User: The target is a profilin-5-like protein from Centruroides: MSWSQYVTRLTNIPVGQGKCIFAAFHNLSDGKCFAQEPSRSPNVSPEEIKCIKRGFNSPGILFTSGVTLKGLRFVYLTSIDNTILARKRNLGCVIIKCPKLHAVLIGIYSCNETVNNVFKQMAEIVESCNYPSI

The starting nanobody, numbered sequentially along its chain, is: QVQLVESGGGSVQAGGSLRLSCAASGYSSSTNQTAWFRQAPGKGDERVAVINLRTGNTNYADSVKGRFTISQDNAKNTVYLQMNSLKPEDTALYYCASFYRSSPRTLHLNWGQGTQVTVSS

The two are predicted to dock like this:
Amino acid sequence: MSWSQYVTRLTNIPVGQGKCIFAAFHNLSDGKCFAQEPSRSPNVSPEEIKCIKRGFNSPGILFTSGVTLKGLRFVYLTSIDNTILARKRNLGCVIIKCPKLHAVLIGIYSCNETVNNVFKQMAEIVESCNYPSI
Amino acid sequence: QVQLVESGGGSVQAGGSLRLSCAASGYSSSTNQTAWFRQAPGKGDERVAVINLRTGNTNYADSVKGRFTISQDNAKNTVYLQMNSLKPEDTALYYCASFYRSSPRTLHLNWGQGTQVTVSS
Repeated sequence: MSWSQYVTRLTNIPVGQGKCIFAAFHNLSDGKCFAQEPSRSPNVSPEEIKCIKRGFNSPGILFTSGVTLKGLRFVYLTSIDNTILARKRNLGCVIIKCPKLHAVLIGIYSCNETVNNVFKQMAEIVESCNYPSI
Repeated sequence: QVQLVESGGGSVQAGGSLRLSCAASGYSSSTNQTAWFRQAPGKGDERVAVINLRTGNTNYADSVKGRFTISQDNAKNTVYLQMNSLKPEDTALYYCASFYRSSPRTLHLNWGQGTQVTVSS
């Protein structure tokens, strides 16, 4: 399955079952996007990815700066393992580090979704990326 | 399912103190973290403090370091936020959230409804 197919799957999940309104893969080295859906949506910038990378190493930084995606500032909730959670009034985000790809998977969801369901869907994709079945 | 109820809010003059409580009910004995957030009128949310319930480790927003202390009482399934040297800018709706991850694919996040804190000058 291509990287594009993974992010498209996240945006095609039925409402109430962990649907993302935006999903993207970014390389952690240069912060560049290599797949996103919707493809015409503004990108998460390499500078925003740089801040996320620093946040994985030093979560205290995110207390001060929050998590910014596509110019929107989300309130940092917590970090659990390779996952950063943040929220904004009607939106939330889940950011999962994919260590073997040296990448992150980003999902943005609306208040119609629970973080629990969004995380479940994204975690399945990250596991597939780390240990793909042929 | 975990239910969180905040209490201890109220009005206080600047320099005063309040202690907020976040009481958990239901079957959330495996909660990993509890955090306090606040929302002031016309402002975005801010994470104020967090405690890891398994390790006791804490972290604070810079705006409250040295003034606020988060703590736990596991016997009562309750997390506290002791707020000292209160300032008018601490005026907000304070609410708690609990987090834990029960498996590689399962995350639980629960919110309380909030308790109002008003600090007058």

Reply: All structures and effects described here come from computation, not from experiment.

User: What does the binder replacement L109→H do?

Reply: Predicted affinity is much lower. L109, in CDR3, packs against target V115, and its backbone hydrogen-bonds to target N116. The mutant has no reliable binding pose, perhaps because polar histidine suits the greasy valine poorly.

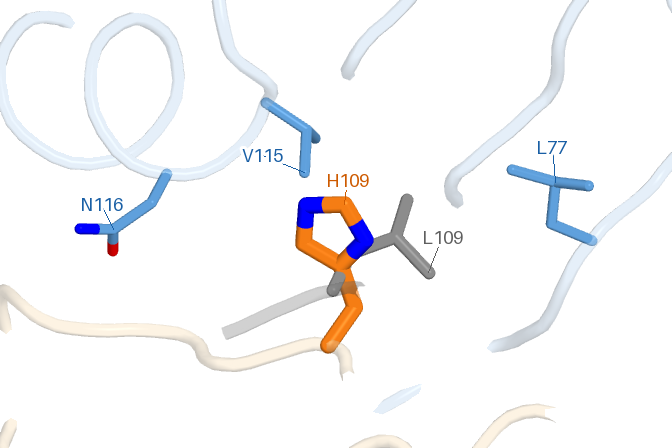
L109→H is shown near target L77, V115 and N116, with the old side chain gray, the new one orange and target residues blue. Dashes in these pictures mark polar contacts in a single prediction; a bond that most other predictions lack is treated as absent in the text.

User: What about N59→F/L107→W/L109→H?

Reply: Again predicted affinity decreases sharply, with no dependable pose. In the starting binder, CDR2's N59 rests on target F63, and CDR3's L107 on target L85 and F119. Since L109→H is so costly alone, this says little about the added aromatic rings.

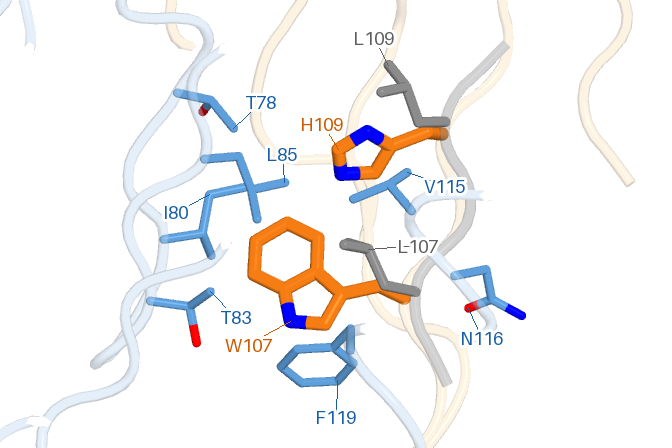
L107→W and L109→H are shown with target L85, V115, N116 and F119.

User: And R101→Y/L107→I?

Reply: Predicted affinity is far lower, and the binding mode becomes uncertain. CDR3's R101 lies against target I80 and F119 and forms a salt bridge with target D81. Tyrosine removes that charge, while isoleucine branches nearer the backbone than leucine. Either could be responsible.

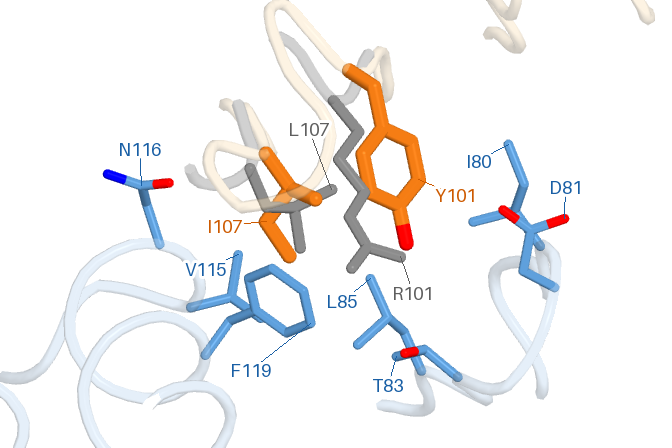
R101→Y and L107→I are shown with target I80, D81, L85 and F119.

User: How does V50→I/F99→Y/L109→I fare?

Reply: Predicted affinity decreases steeply. Originally, CDR2's V50 touches target F63, and CDR3's F99 packs on target L77 and T78. The replacements add only a methyl, add a hydroxyl and move a branch, yet no convincing pose remains to show which matters.

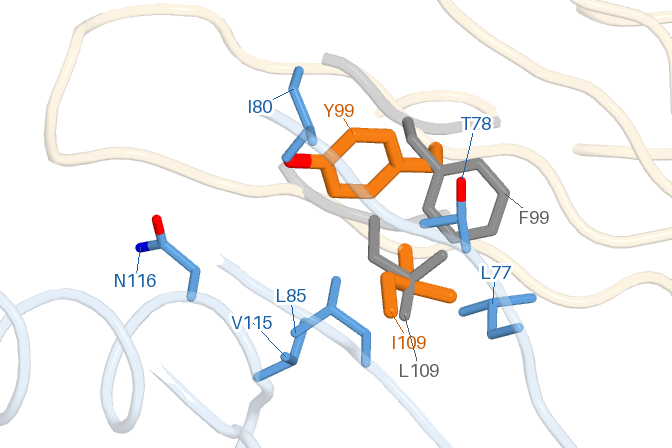
F99→Y and L109→I are shown with target L77, T78, L85 and V115.

User: What happens with R101→S/P104→S/L107→V?

Reply: This mutant has much lower predicted affinity and cannot be placed reliably. CDR3's P104 only grazes target F119, A123 and E127, though its ring may stiffen the loop. Shortening binder residues 101 and 107 could also leave the surface around target F119 poorly covered.

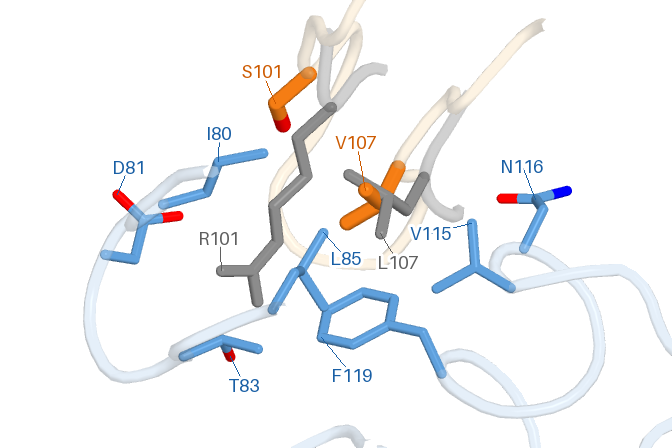
R101→S and L107→V are shown with target I80, D81, L85 and F119.

User: What about N52→D/T106→S?

Reply: Predicted affinity increases, making this the running best. Position 52, in CDR2, has no lasting target contact either way. CDR3's T106 brushes target F119, and serine brushes target N116 as well. Such faint contacts do not explain the gain.

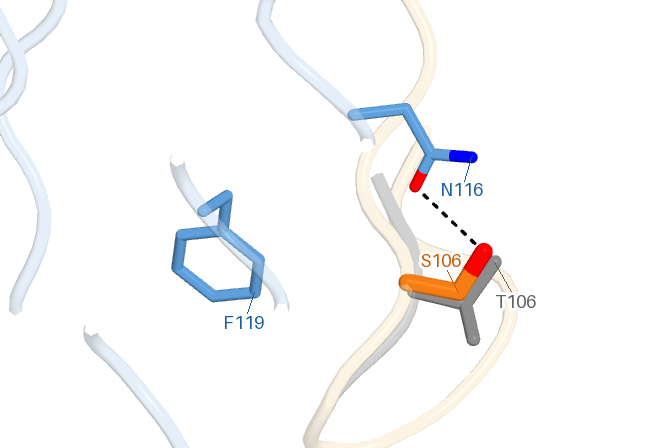
T106→S is shown with target N116 and F119.

User: On that background, what does T34→I/R101→L/R105→H do?

Reply: Predicted affinity is about the same, so the running best stays. CDR1 position 34 remains out of steady contact. L101 keeps the packing on target I80, D81 and F119 without the salt bridge. CDR3's R105 pairs with target E124 and E127, whereas histidine packs on A123 and E124 and hydrogen-bonds to E127.

Neither arginine's charge therefore seems essential, though a salt bridge gained between framework D45 and target R87 may compensate.

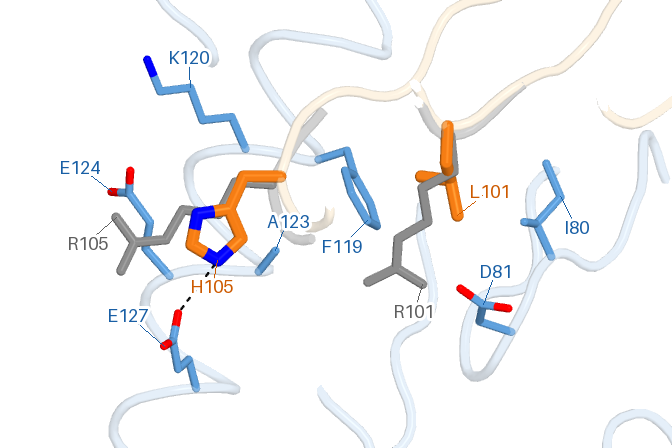
R101→L and R105→H are shown with target D81, F119, E124 and E127.

User: And L107→T alone?

Reply: Predicted affinity is far lower, with no trustworthy pose. Threonine is shorter and more polar, so it probably cannot reproduce leucine's packing on target L85 and F119. The backbone hydrogen bond to target N116 needs no particular side chain, but may depend on leucine seating the loop.

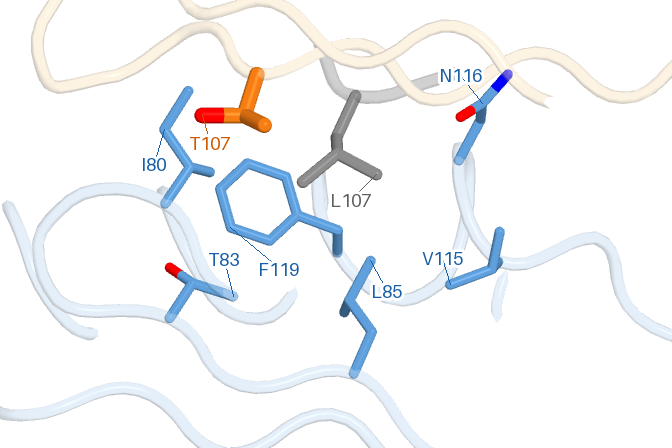
L107→T is shown with target L85, V115, N116 and F119.

User: What about F99→R/R101→M/L107→I?

Reply: There is a large decrease in predicted affinity, and the pose is unresolved. In the running best, F99 covers target L77, T78, I80 and L85, a mostly nonpolar patch likely to disfavor arginine's charge. However, the mutant also removes R101's charge and alters the sensitive L107, so the cause is unclear.

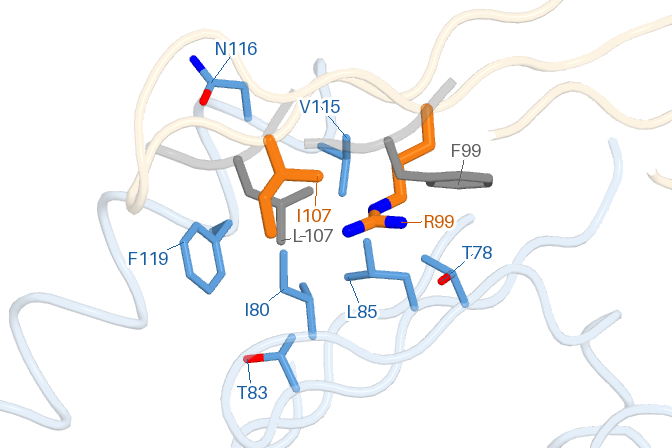
F99→R and L107→I are shown with target T78, I80, L85 and F119.

User: What does L109→I do by itself?

Reply: Predicted affinity is higher, and this becomes the running best. Leucine packs on target V115, while isoleucine also reaches target L85, suggesting a better hydrophobic fit. Binder H108 now packs on target N116, and binder D45 pairs with target R87. The earlier loss with V50→I/F99→Y/L109→I thus probably involves the other replacements.

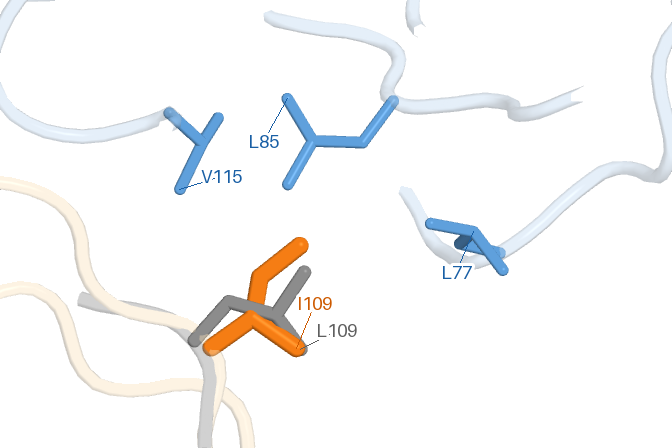
L109→I is shown with target L77, L85 and V115.

User: How about Y100→S/R101→K/H108→Y, all in CDR3?

Reply: Predicted affinity increases, and all three are carried forward. S100 skims target I80, where tyrosine has no steady contact. K101 preserves arginine's packing and its salt bridge to target D81. Y108 still rests on target N116 and adds a hydrogen bond to it. That bond may help, but no replacement is isolated here.

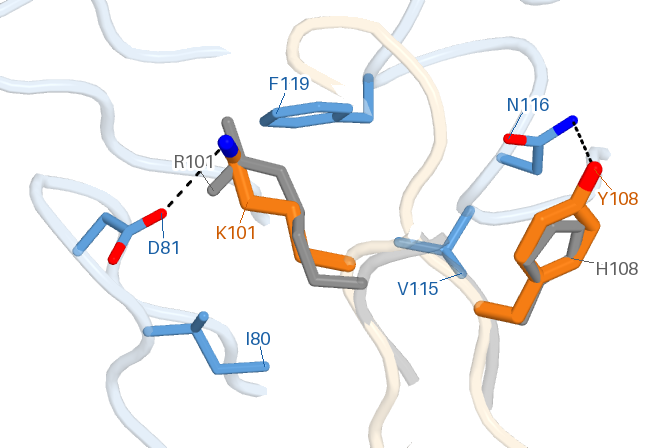
R101→K and H108→Y are shown with target I80, D81, N116 and F119.

User: And L107→V/Y108→H?

Reply: Predicted affinity is lower, so neither is kept. V107 retains target V115 and F119 and the backbone bond to target N116, but no longer reaches target L85. H108 loses tyrosine's hydrogen bond to N116, although binder S106 gains one. Either loss could contribute.

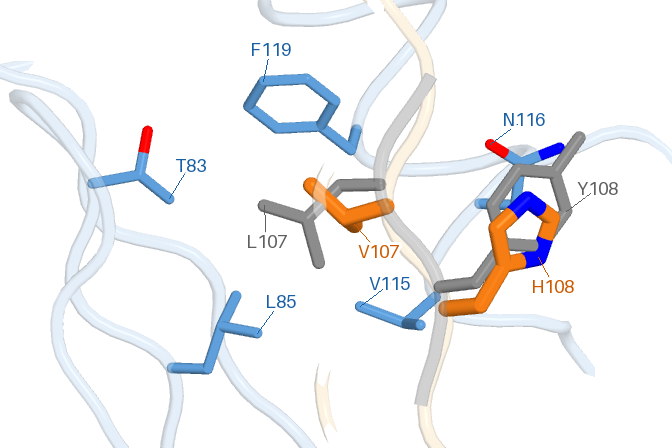
L107→V and Y108→H are shown with target L85, V115, N116 and F119.

User: What about R105→H/S106→E/Y108→H?

Reply: Predicted affinity is essentially unchanged, and the running best stands. H105 trades the salt bridge with target E127 for a hydrogen bond and packs on target A123 and E124. E106, like serine, only skirts target N116 and F119. H108 again loses the bond to N116, with no net cost here, which points toward valine as the previous mutant's problem.

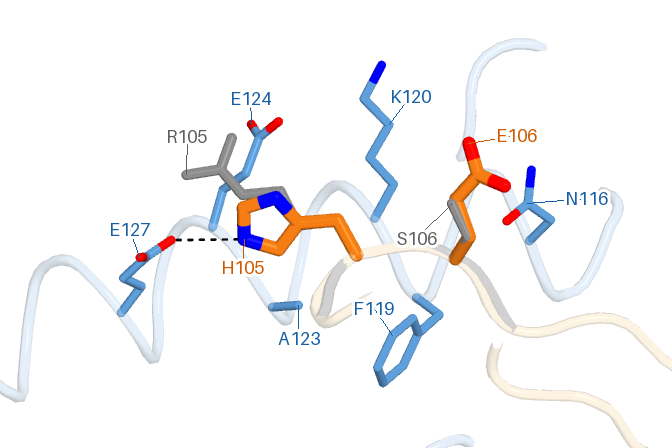
R105→H and S106→E are shown with target N116, F119, E124 and E127.

User: What does F99→A/P104→N do?

Reply: Predicted affinity decreases greatly, leaving no credible pose. Alanine removes the ring lying on target L77 and T78, plausibly leaving a gap. P104 has only glancing contacts, but losing proline could loosen the loop, so the effects cannot be separated.

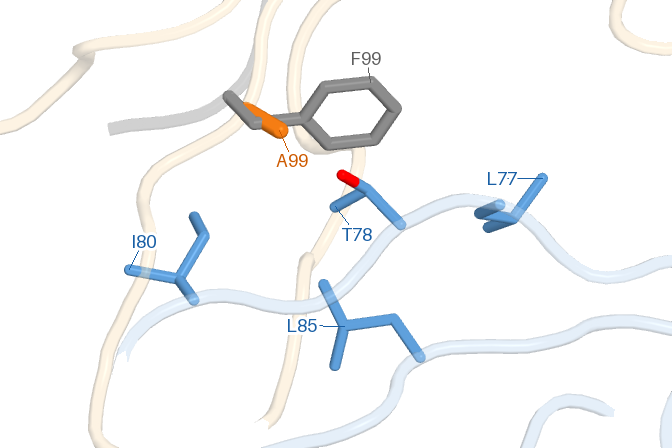
F99→A, laid onto the earlier design's pose, is shown with target L77, T78, I80 and L85.

User: And N59→T/K101→N/Y108→S?

Reply: Predicted affinity is much lower, and the complex is poorly defined. In the running best, these residues touch target F63, the target's I80, D81 and F119 patch, and target N116, respectively. Asparagine lacks lysine's charge and long nonpolar stem, and serine lacks tyrosine's ring, so several contacts may weaken together.

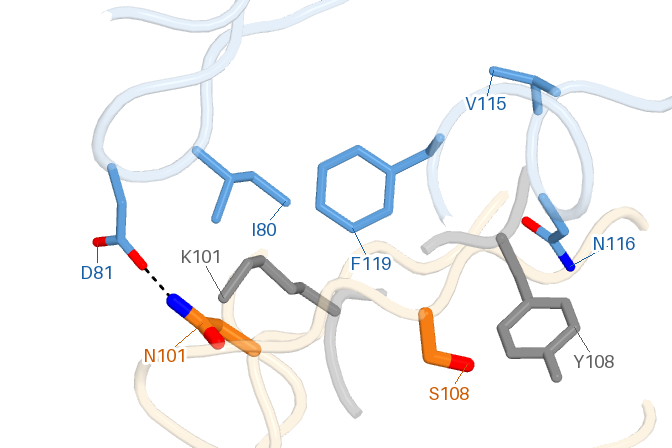
K101→N and Y108→S are shown with target I80, D81, N116 and F119.

User: How does V50→L/S102→P/P104→W fare?

Reply: Predicted affinity is higher, giving a new running best. W104 packs on target A123, E124 and E127, along a helix that proline scarcely reaches. That broad ring is a plausible cause, though it is not tested alone. L50 shifts a faint contact from target F63 to L77 and T78, and CDR3's P102 has no steady contact.

The gain comes despite binder R105 losing its packing on target E124 and salt bridge to E127, and approaching the like-charged target K120.

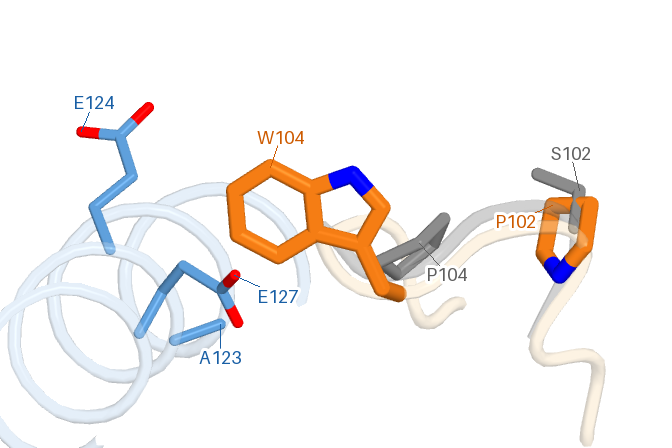
S102→P and P104→W are shown with target A123, E124 and E127.

User: What about Y108→H/I109→V?

Reply: Predicted affinity holds roughly steady, so the running best is retained. Either ring at 108 packs on target N116. V109 keeps target V115 but loses target L85, and binder L107 loses V115. This slightly thinner packing appears tolerable.

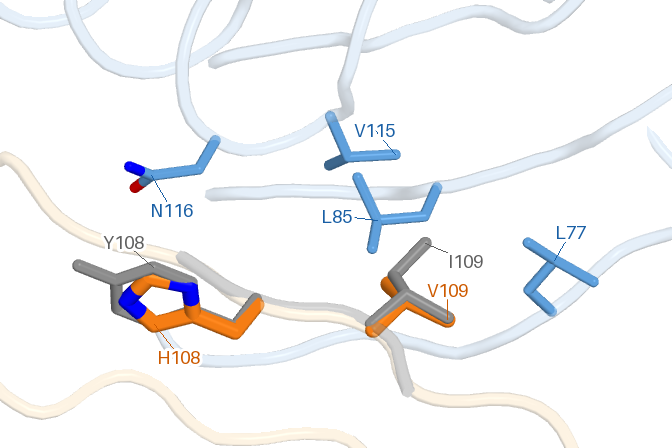
Y108→H and I109→V are shown with target L77, L85, V115 and N116.

User: Which design is best overall?

Reply: The best carries V50→L/N52→D/Y100→S/R101→K/S102→P/P104→W/T106→S/H108→Y/L109→I. It has a confidently modelled interface and much higher predicted affinity than the start.

Its sequence is: QVQLVESGGGSVQAGGSLRLSCAASGYSSSTNQTAWFRQAPGKGDERVALIDLRTGNTNYADSVKGRFTISQDNAKNTVYLQMNSLKPEDTALYYCASFSKPSWRSLYINWGQGTQVTVSS

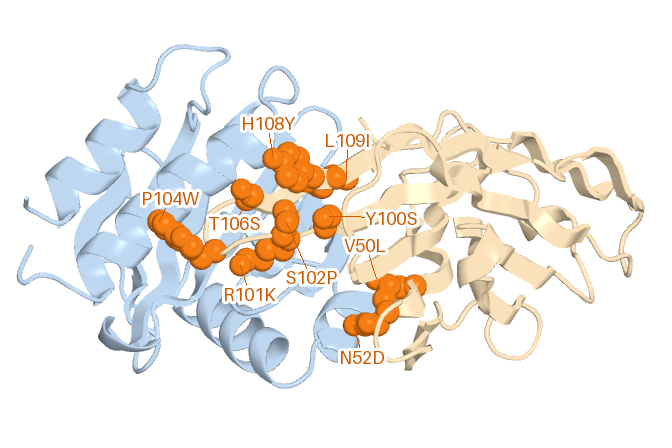
The final complex is shown with the target pale blue, the binder pale orange and side chains that differ from the start as orange spheres.

User: What does this target want from a binder?

Reply: The predictions favor a hydrophobic CDR3 core against target L85, V115 and F119, with backbone hydrogen bonds to target N116. Binder position 107 suits leucine, and 109 suits isoleucine, with valine apparently tolerated. Phenylalanine is favored at 99, over target L77 and T78: every mutant changing it has much lower predicted affinity, though each carries other replacements too.

Around that core, they favor a long side chain at binder 101, such as lysine beside target D81, tyrosine or histidine at 108, and tryptophan at 104 against the target helix. Binder positions 105 and 106 appear more permissive. The unvaried binder residues Q33, F37, R47 and W111 support the interface on target F63, Y76 to S79, and R87.

The predictions argue against histidine at 109 and against shortening or adding polarity at 107. Less certainly, they disfavor short polar residues at 101 and changes to N59, and suggest that preserving the hydrophobic packing matters more than keeping any one salt bridge.